# Fitting a helical minibinder to a DUF4157 domain-containing protein

The site on this DUF4157 domain-containing protein from Micrococcaceae poses a problem of mixed chemistry. Its largely helical surface sets small alanines and other nonpolar residues among long, positively charged arginines. A partner must cover nonpolar surface while compensating any polar groups that it takes out of water. The candidate here is a helical minibinder of 75 residues.

Target sequence: MSGMWKTRAALNWVNLSTLLGLAVARAARCPVDRGPHGLWLARDYPWAFPAGGAFTVGSVILARPGLSVESDPRLLAHEARHAAQYAACLGLPFLLFYGLCAAYSVWRTGSPALANPFERDAGLEAGGYIGPQDQDRF

Starting binder sequence: QHLIKLYQTIFLIQIYEHKYIQLEAEAAEEKKAAEEAGEGAEEKKEAIEEKAEEKAKEYFKEFAENLKKILLSNQ

Here is the predicted structure of the unmutated complex.
């Protein structure tokens, strides 16, 4: 198996975004386990924000109760791409850029995802944002 | 110029990270379907894994070629 994730994981430790993700999981009292590709998997995220079933901070994926990211390989790949986006944007500045793109997307489409280049890069179908069949998952 | 090569290398690594993760995701879905089909599942899962390993070797070859181009460019 390739070790390509090591660079992304290291960058997200150095830029402190993984530490923030683990801090969020601890504050939300999520059990945290090691995942594939140098990711951390936090389960049973209880808070309403952010919307959706799962989200990523650094190399940490946080999922709502009843959602198993490791049982949905396409969702896992989608969230792992957000971890790479954190590394490419030098950590927490990613949140600012994502927020601006989400606001633009809401303005253009009514959705924070459909015109957001970060969500399109991670895969809209894999993230559950498109397709009639995906509506039954929300 | 050195900073440009650094960013190009980081982006290249992240592209191939995504390709490997997608390859694993596709293989996992194919293996799950083979398991649900029942008979012959173990042979099908082995074939899926061998195909994924072959594709992973192709990706590494592509990565190495592209990395070489970045490192040898006269920027």
């Amino acid at each position: 198996m390739s070790g390509m994730w090591k660079t992304r994981a290291a960058l997200n430790w150095v830029n402190l975004s993984t530490l923030l993700g683990l801090a969020v999981a601890r504050a939300a009292r999520c059990p945290v386990d090691r995942g594939p590709h140098g990711l951390w998997l936090a389960r049973d995220y209880p808070w309403a924000f952010p919307a959706g079933g799962a989200f990523t901070v650094g190399s940490v994926i946080l999922a709502r109760p009843g959602l198993s990211v490791e049982s949905d390989p396409r969702l896992l790949a989608h969230e792992a791409r957000h971890a790479a986006q954190y590394a490419a944007c030098l950590g927490l500045p990613f949140l600012l850029f994502y927020g601006l793109c989400a606001a633009y997307s809401v303005w253009r489409t009514g959705s924070p995802a459909l015109a957001n280049p970060f969500e399109r890069d991670a895969g809209l179908e894999a993230g559950g944002y498109i397709g009639p069949q995906d509506q039954d998952r929300f | 110029q050195h900073l440009i090569k650094l960013y190009q290398t980081i982006f290249l690594i992240q592209i191939y990270e995504h390709k490997y993760i997608q390859l694993e995701a596709e293989a996992a879905e194919e293996k799950k379907a083979a398991e649900e089909a029942g008979e012959g599942a173990e042979e099908k899962k082995e074939a899926i894994e061998e195909k994924a390993e072959e594709k992973a070797k192709e990706y590494f070859k592509e990565f190495a070629e592209n990395l070489k181009k970045i490192l040898l460019s006269n920027q």

Every verdict on binding, like every structure, comes from prediction rather than measurement. Each step edits the incumbent, the best binder so far, and is judged against it.

## 1. p.Glu24Thr

The p.Glu24Thr variant is predicted to bind less tightly than the starting design. Glu24, on the binder's first helix, forms a hydrogen bond with His37 in a target loop. Threonine is probably too short to reach that partner, though the variant cannot be placed reliably enough to tell. The starting design remains the incumbent.

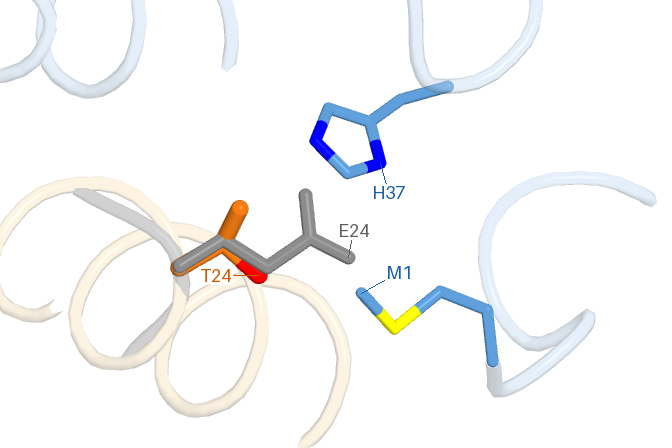
The p.Glu24Thr variant is overlaid on the earlier pose near target Met1 and His37, with the old side chain gray, the new one orange and target residues blue. Throughout, dashed lines are the polar contacts of just the one model drawn; the text counts only contacts that most of the models share.

## 2. p.Glu29Val

Introduced into the incumbent, p.Glu29Val produces a predicted gain in binding. Binder Glu29, on the first helix, lies against target Arg74 but also close to the like charge of target Asp72. Valine keeps the arginine contact without carrying a charge, and binder Glu26 gains a salt bridge to that same arginine. Relief of repulsion and the new ion pair may both contribute. The edit is carried forward.

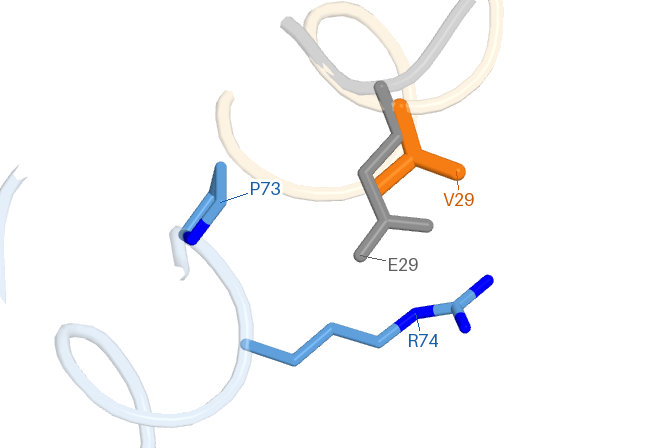
The p.Glu29Val edit is shown beside target Pro73 and Arg74.

## 3. p.Glu17Asn

Computed affinity following p.Glu17Asn turns out far lower. Binder Glu17, midway along the first helix, rests against target Met4, Trp5 and Arg8 and forms a salt bridge with the arginine. Asparagine is shorter and neutral, so it probably sacrifices both reach and charge pairing. No dependable arrangement of the complex emerges, and Glu17 stays.

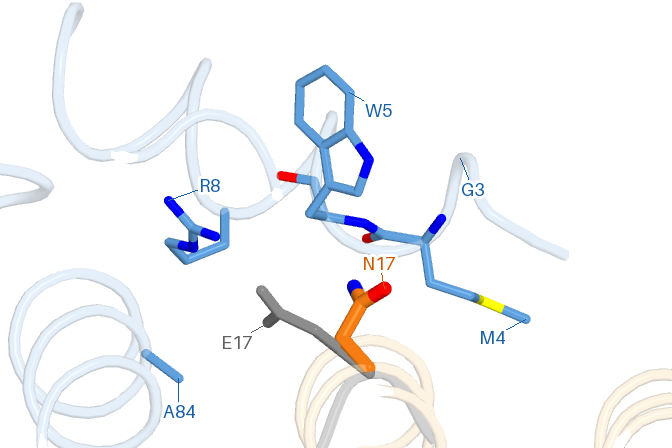
The p.Glu17Asn variant is overlaid on the earlier pose near target Met4, Trp5 and Arg8.

## 4. p.Glu17Ser

With p.Glu17Ser in place, the binder is expected to bind much worse. Its position on the target is again uncertain. Serine can form hydrogen bonds, but its small side chain is unlikely to replace an ion pair with target Arg8 or to cover target Met4 and Trp5. The incumbent stands.

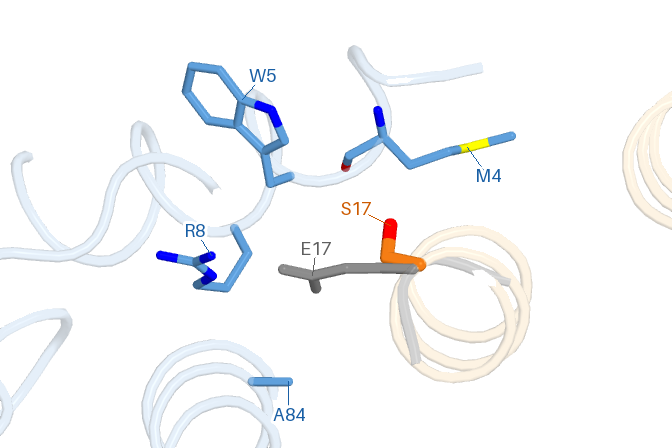
The p.Glu17Ser variant is superposed on the earlier pose beside target Met4, Trp5 and Arg8.

## 5. p.His18Tyr

The modelled interaction made by the p.His18Tyr variant loses a great deal of strength against the incumbent. Binder His18, on the first helix, leans against target Arg81. Tyrosine often pairs well with arginine, yet this variant has no well-defined binding mode. Its longer side chain may not fit the space available to histidine, although the contacts do not establish this. His18 is retained.

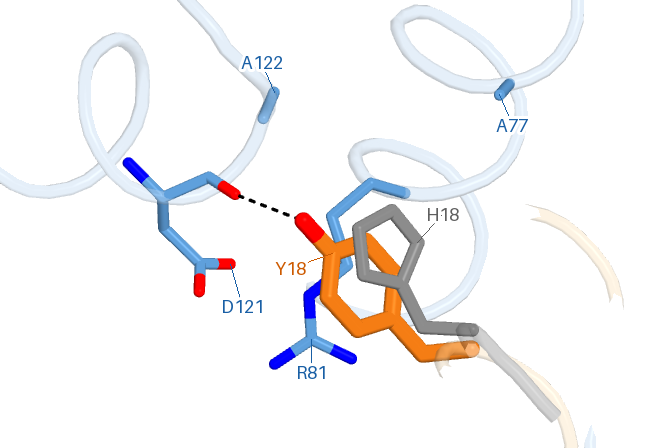
The p.His18Tyr edit is shown with target Ala77, Arg81, Asp121 and Ala122.

## 6. p.Glu24Thr

With p.Glu24Thr in place, this time alongside binder Val29, predicted binding falls steeply. As in step 1, the edit removes the carboxylate that hydrogen-bonds to target His37 and leaves the binder's placement unresolved. A loss in both backgrounds suggests that this bond matters, though threonine's weaker preference for helices could also play a part. Glu24 stays.

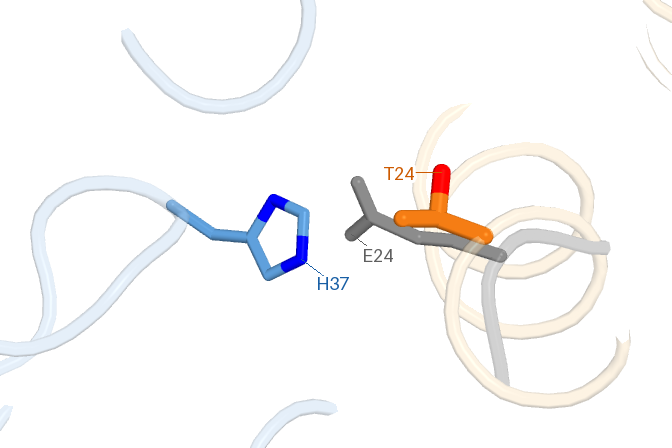
The p.Glu24Thr variant is overlaid on the earlier pose next to target His37.

## 7. p.Glu17Gln

The p.Glu17Gln variant is predicted to bind far less tightly than the incumbent, and it yields no trustworthy complex. Glutamine closely matches glutamate in length and shape but has no charge. Together with the asparagine and serine results, this points to the salt bridge with target Arg8 as the likely requirement at binder position 17. The edit is dropped.

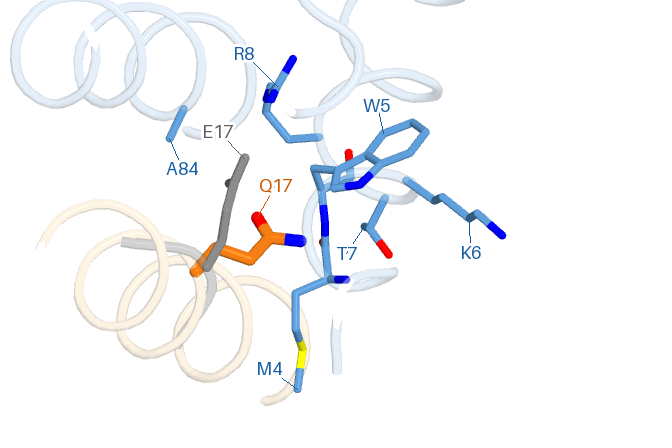
The p.Glu17Gln variant is laid over the earlier pose near target Met4, Trp5, Thr7 and Arg8.

## 8. p.Phe60Asp

Introduced into the incumbent, p.Phe60Asp produces a gain in computed binding. Phe60, on the binder's second helix, lies against target Met1, whereas aspartate only grazes it. Reduced contact does not by itself explain an improvement. One possibility is that a small acidic group suits the neighbourhood of the target's amino terminus better than a bulky ring does. The variant becomes the incumbent.

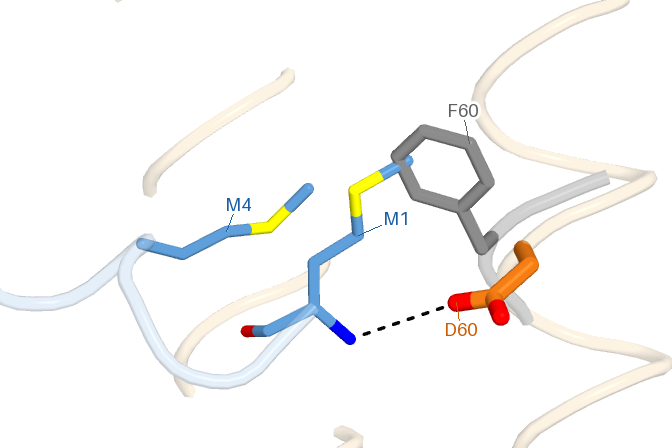
The p.Phe60Asp edit is shown with target Met1 and Met4.

## 9. p.Phe11Leu

Predicted affinity following p.Phe11Leu turns out higher. Binder Phe11, on the first helix, meets target Ala88 in the starting design but has no consistent partner in the incumbent. Leucine itself only brushes that alanine. Nearby, however, binder Ile10 gains contact with target Leu11, and binder Gln14 regains contact with target Ala84. The smaller side chain may let this stretch of helix settle closer. The edit is kept.

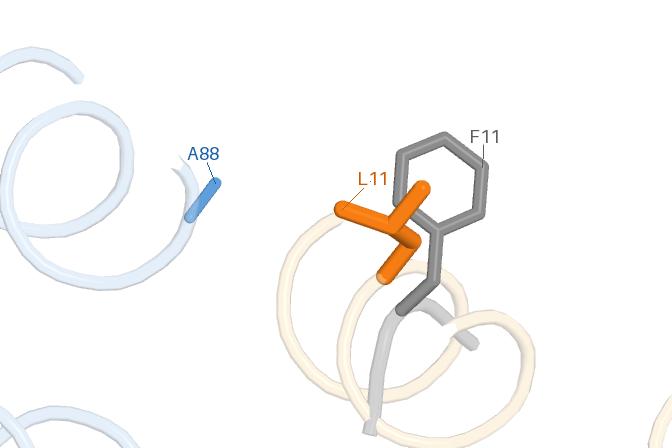
The p.Phe11Leu edit is shown beside target Ala88.

## 10. p.Glu26Ser

With p.Glu26Ser in place, the binder is expected to bind worse. Binder Glu26, on the first helix, makes the salt bridge to target Arg74 that appears in step 2. Serine is neutral and scarcely reaches the arginine, so the missing ion pair is the likely cost. The incumbent is unchanged.

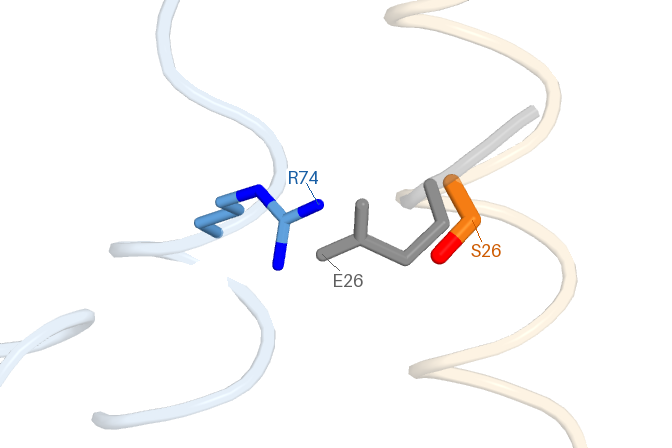
The p.Glu26Ser edit is shown next to target Arg74.

## 11. p.Phe63Val

The modelled interaction made by the p.Phe63Val variant loses strength against the incumbent. Phe63, on the binder's second helix, sits against target Met4. Valine still touches the methionine, but binder Tyr16 no longer does. The large ring may offer a better surface to this flexible side chain while helping to organize its other neighbours. Phe63 stays.

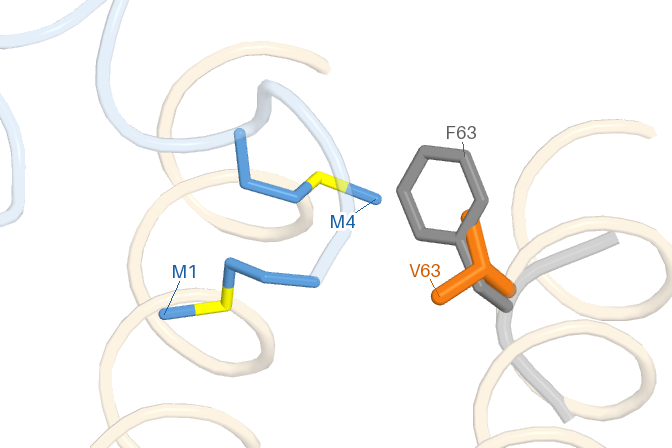
The p.Phe63Val edit is shown with target Met1 and Met4.

## 12. p.Glu26Asp

With p.Glu26Asp in place, predicted binding stays about level. Aspartate preserves the salt bridge to target Arg74. Binder Ala25 also gains contact with that arginine, and binder Val29 with target Pro73, to no clear benefit. Set beside the serine result, this suggests that charge matters more than exact length here. The incumbent keeps Glu26.

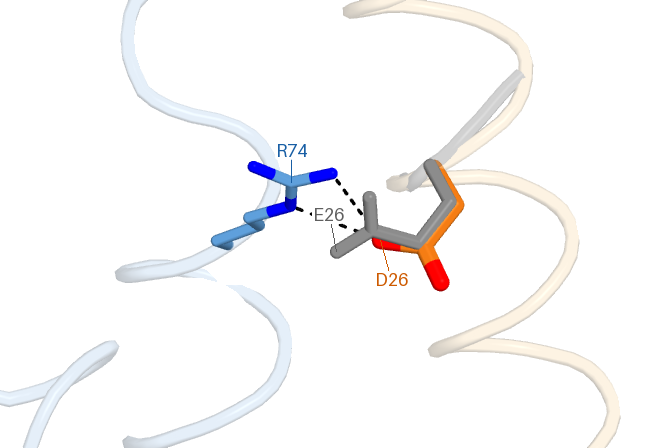
The p.Glu26Asp edit is shown next to target Arg74.

## 13. p.Ile15Lys

The p.Ile15Lys variant is predicted to bind about as tightly as the incumbent. At this position on the binder's first helix, isoleucine and lysine alike make only glancing contact with target Arg81. The side chain appears peripheral enough for a positive charge to avoid the arginine. The edit is not adopted at this step.

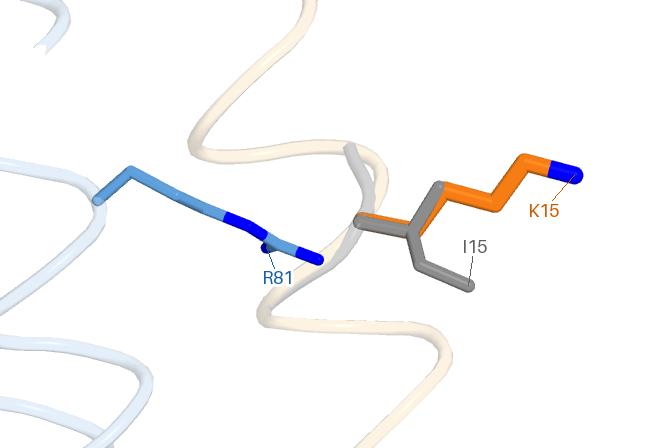
The p.Ile15Lys edit is shown beside target Arg81.

## 14. p.Ile21Lys + p.Ala28Met

Introduced into the incumbent, p.Ile21Lys + p.Ala28Met produces a large predicted loss in binding. On the binder's first helix, Ile21 nestles against target His37 and Ala77, while Ala28 meets target Pro73. The variant cannot be positioned with confidence. Lysine may bring a charge into a sheltered contact, and methionine may crowd the proline, but the two effects cannot be separated. Neither edit is kept.

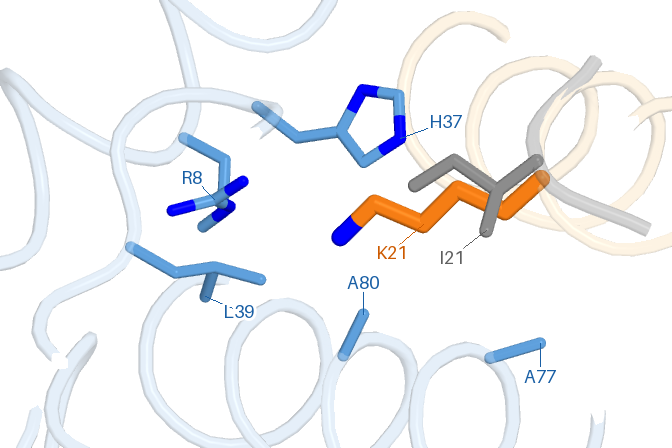
The p.Ile21Lys edit is shown with the variant overlaid on the earlier pose, near target His37, Leu39, Ala77 and Ala80.

## 15. p.Ile21Thr

Computed affinity following p.Ile21Thr turns out far lower. Threonine is branched like isoleucine but smaller and more polar. It keeps the contact with target Ala77 and gives up the one with target His37, while binder Glu17 loses its close packing against target Arg8. Nonpolar bulk here may therefore help to seat the neighbouring turn of helix as well. Ile21 is retained.

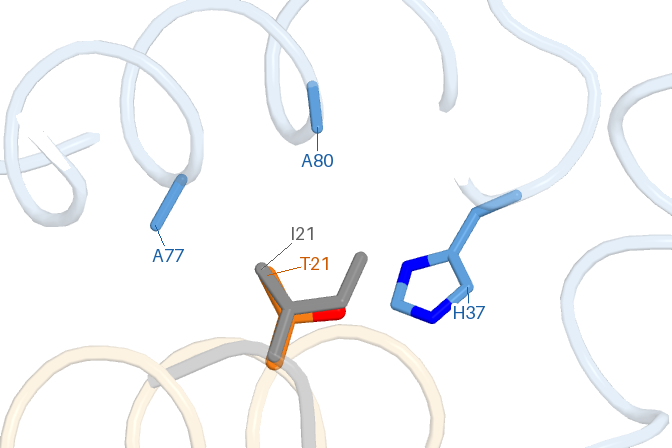
The p.Ile21Thr edit is shown with target His37, Ala77 and Ala80.

## 16. p.Phe63Met

With p.Phe63Met in place, the binder is expected to bind worse. The new side chain still meets target Met4, so the contacts alone do not account for the loss. Since valine also falls short, the position seems to prefer a broad, rigid aromatic face, a common partner for methionine sulfur. The incumbent stands.

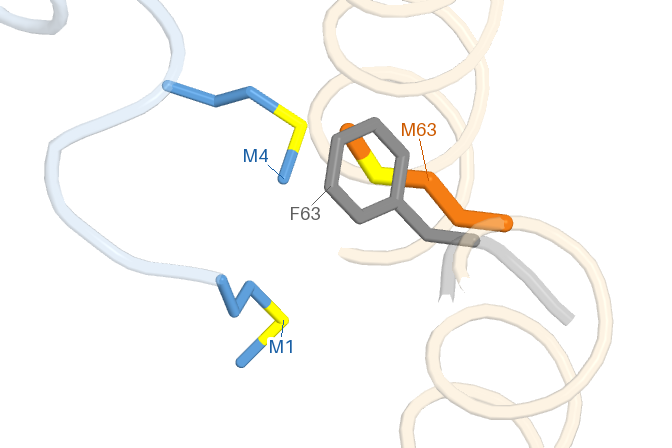
The p.Phe63Met edit is shown beside target Met1 and Met4.

## 17. p.Ile21His

The modelled interaction made by the p.Ile21His variant is much weaker than the incumbent's, and its geometry is uncertain. Histidine has ample bulk, but its flat, polar ring is probably a poor substitute for isoleucine against target His37 and Ala77. All three variants with a more polar residue here fare badly, although the lysine variant carries a second edit. Ile21 stays.

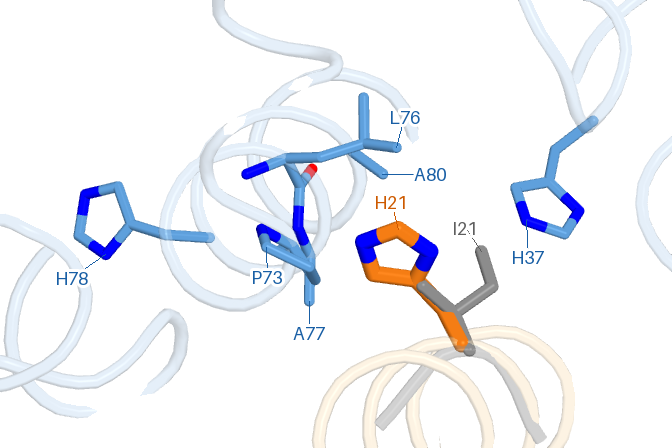
The p.Ile21His variant is superposed on the earlier pose near target His37, Leu76, Ala77 and Ala80.

## 18. p.Gln14Leu + p.Ile15Lys

With p.Gln14Leu + p.Ile15Lys in place, predicted binding rises. Binder Gln14, on the first helix, touches target Ala84 and hydrogen-bonds through its backbone to target Arg81. Leucine keeps both interactions and extends to target Arg8, Ala87 and Ala88, although binder Ile10 parts from target Leu11.

Binder Lys15 only skims target Arg81, and on its own it makes no clear difference in step 13. The gain therefore probably belongs to leucine, whose hydrocarbon side chain suits a patch of alanine methyl groups. Both edits are carried forward.

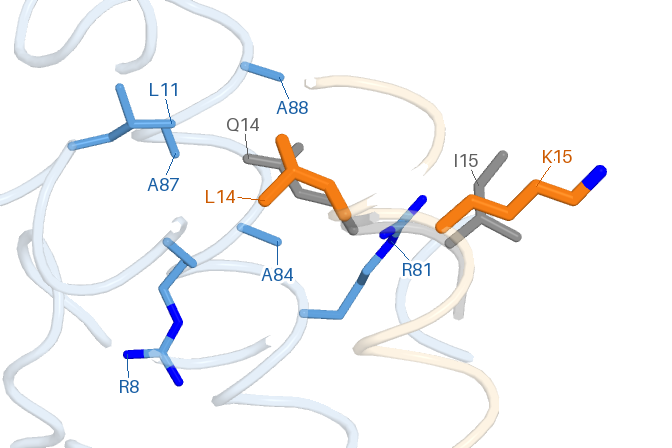
The edits p.Gln14Leu + p.Ile15Lys are shown with target Arg8, Arg81, Ala84, Ala87 and Ala88.

## 19. p.Tyr20Asp

The p.Tyr20Asp variant is predicted to bind about as tightly as the incumbent. Binder Tyr20, on the first helix, covers target Met1 and Met4 and hydrogen-bonds to the backbone of the former. Aspartate retains only a faint contact with target Met4, and binder Tyr16 loses its hold on that residue. The contacts do not explain why these losses cost so little. The incumbent keeps Tyr20.

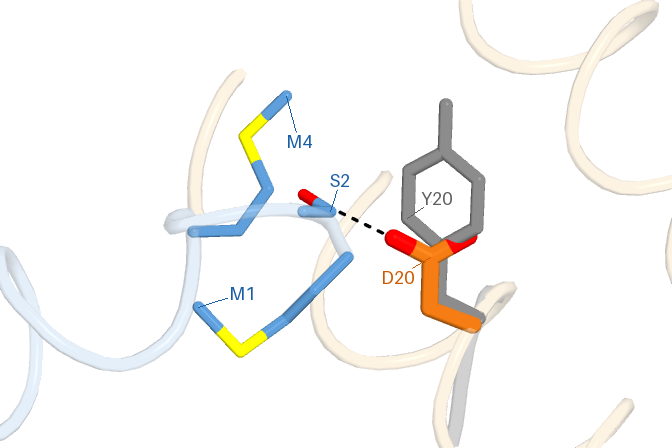
The p.Tyr20Asp edit is shown with target Met1, Ser2 and Met4.

## The resulting design

The best design of the series carries p.Phe11Leu + p.Gln14Leu + p.Ile15Lys + p.Glu29Val + p.Phe60Asp and is predicted to bind far better than the starting design.

Final binder sequence: QHLIKLYQTILLILKYEHKYIQLEAEAAVEKKAAEEAGEGAEEKKEAIEEKAEEKAKEYDKEFAENLKKILLSNQ

Its interface is modelled with confidence, and the binder's first helix supplies most of it. In this complex, binder Tyr7 hydrogen-bonds to the backbone of target Ala88, and binder Asp60 to the backbone of target Met1.

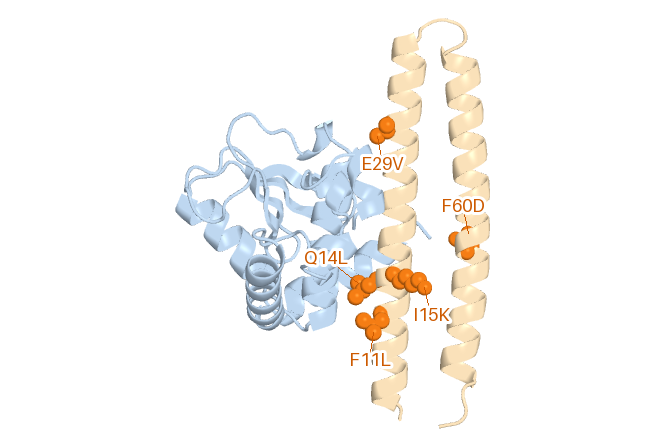
The whole final complex is shown with the target pale blue, the binder pale orange and the side chains that differ from the start as orange spheres.

## What this target wants from a binder

The predictions favor acidic groups placed opposite specific partners. Binder Glu17 pairs with target Arg8, and even glutamine is a poor replacement. Binder Glu24 reaches target His37, while either glutamate or aspartate at binder position 26 serves target Arg74. At binder position 29, close to target Asp72, neutral valine is preferred to glutamate.

Among these polar contacts, the predictions favor side chains matched in shape: binder Leu14 over the patch formed by target Ala84, Ala87 and Ala88, binder Ile21 against target His37 and Ala77, binder His18 beside target Arg81, and aromatic binder Phe63 on target Met4. At binder positions 11 and 60, leucine and aspartate respectively do better than phenylalanine. Binder positions 15 and 20 tolerate the charged replacements tried.

The changes to avoid in the binder, on these predictions, are removing the charge at 17 or 26, shortening 24 to threonine, making 21 polar, enlarging 18 to tyrosine and giving up the ring at 63.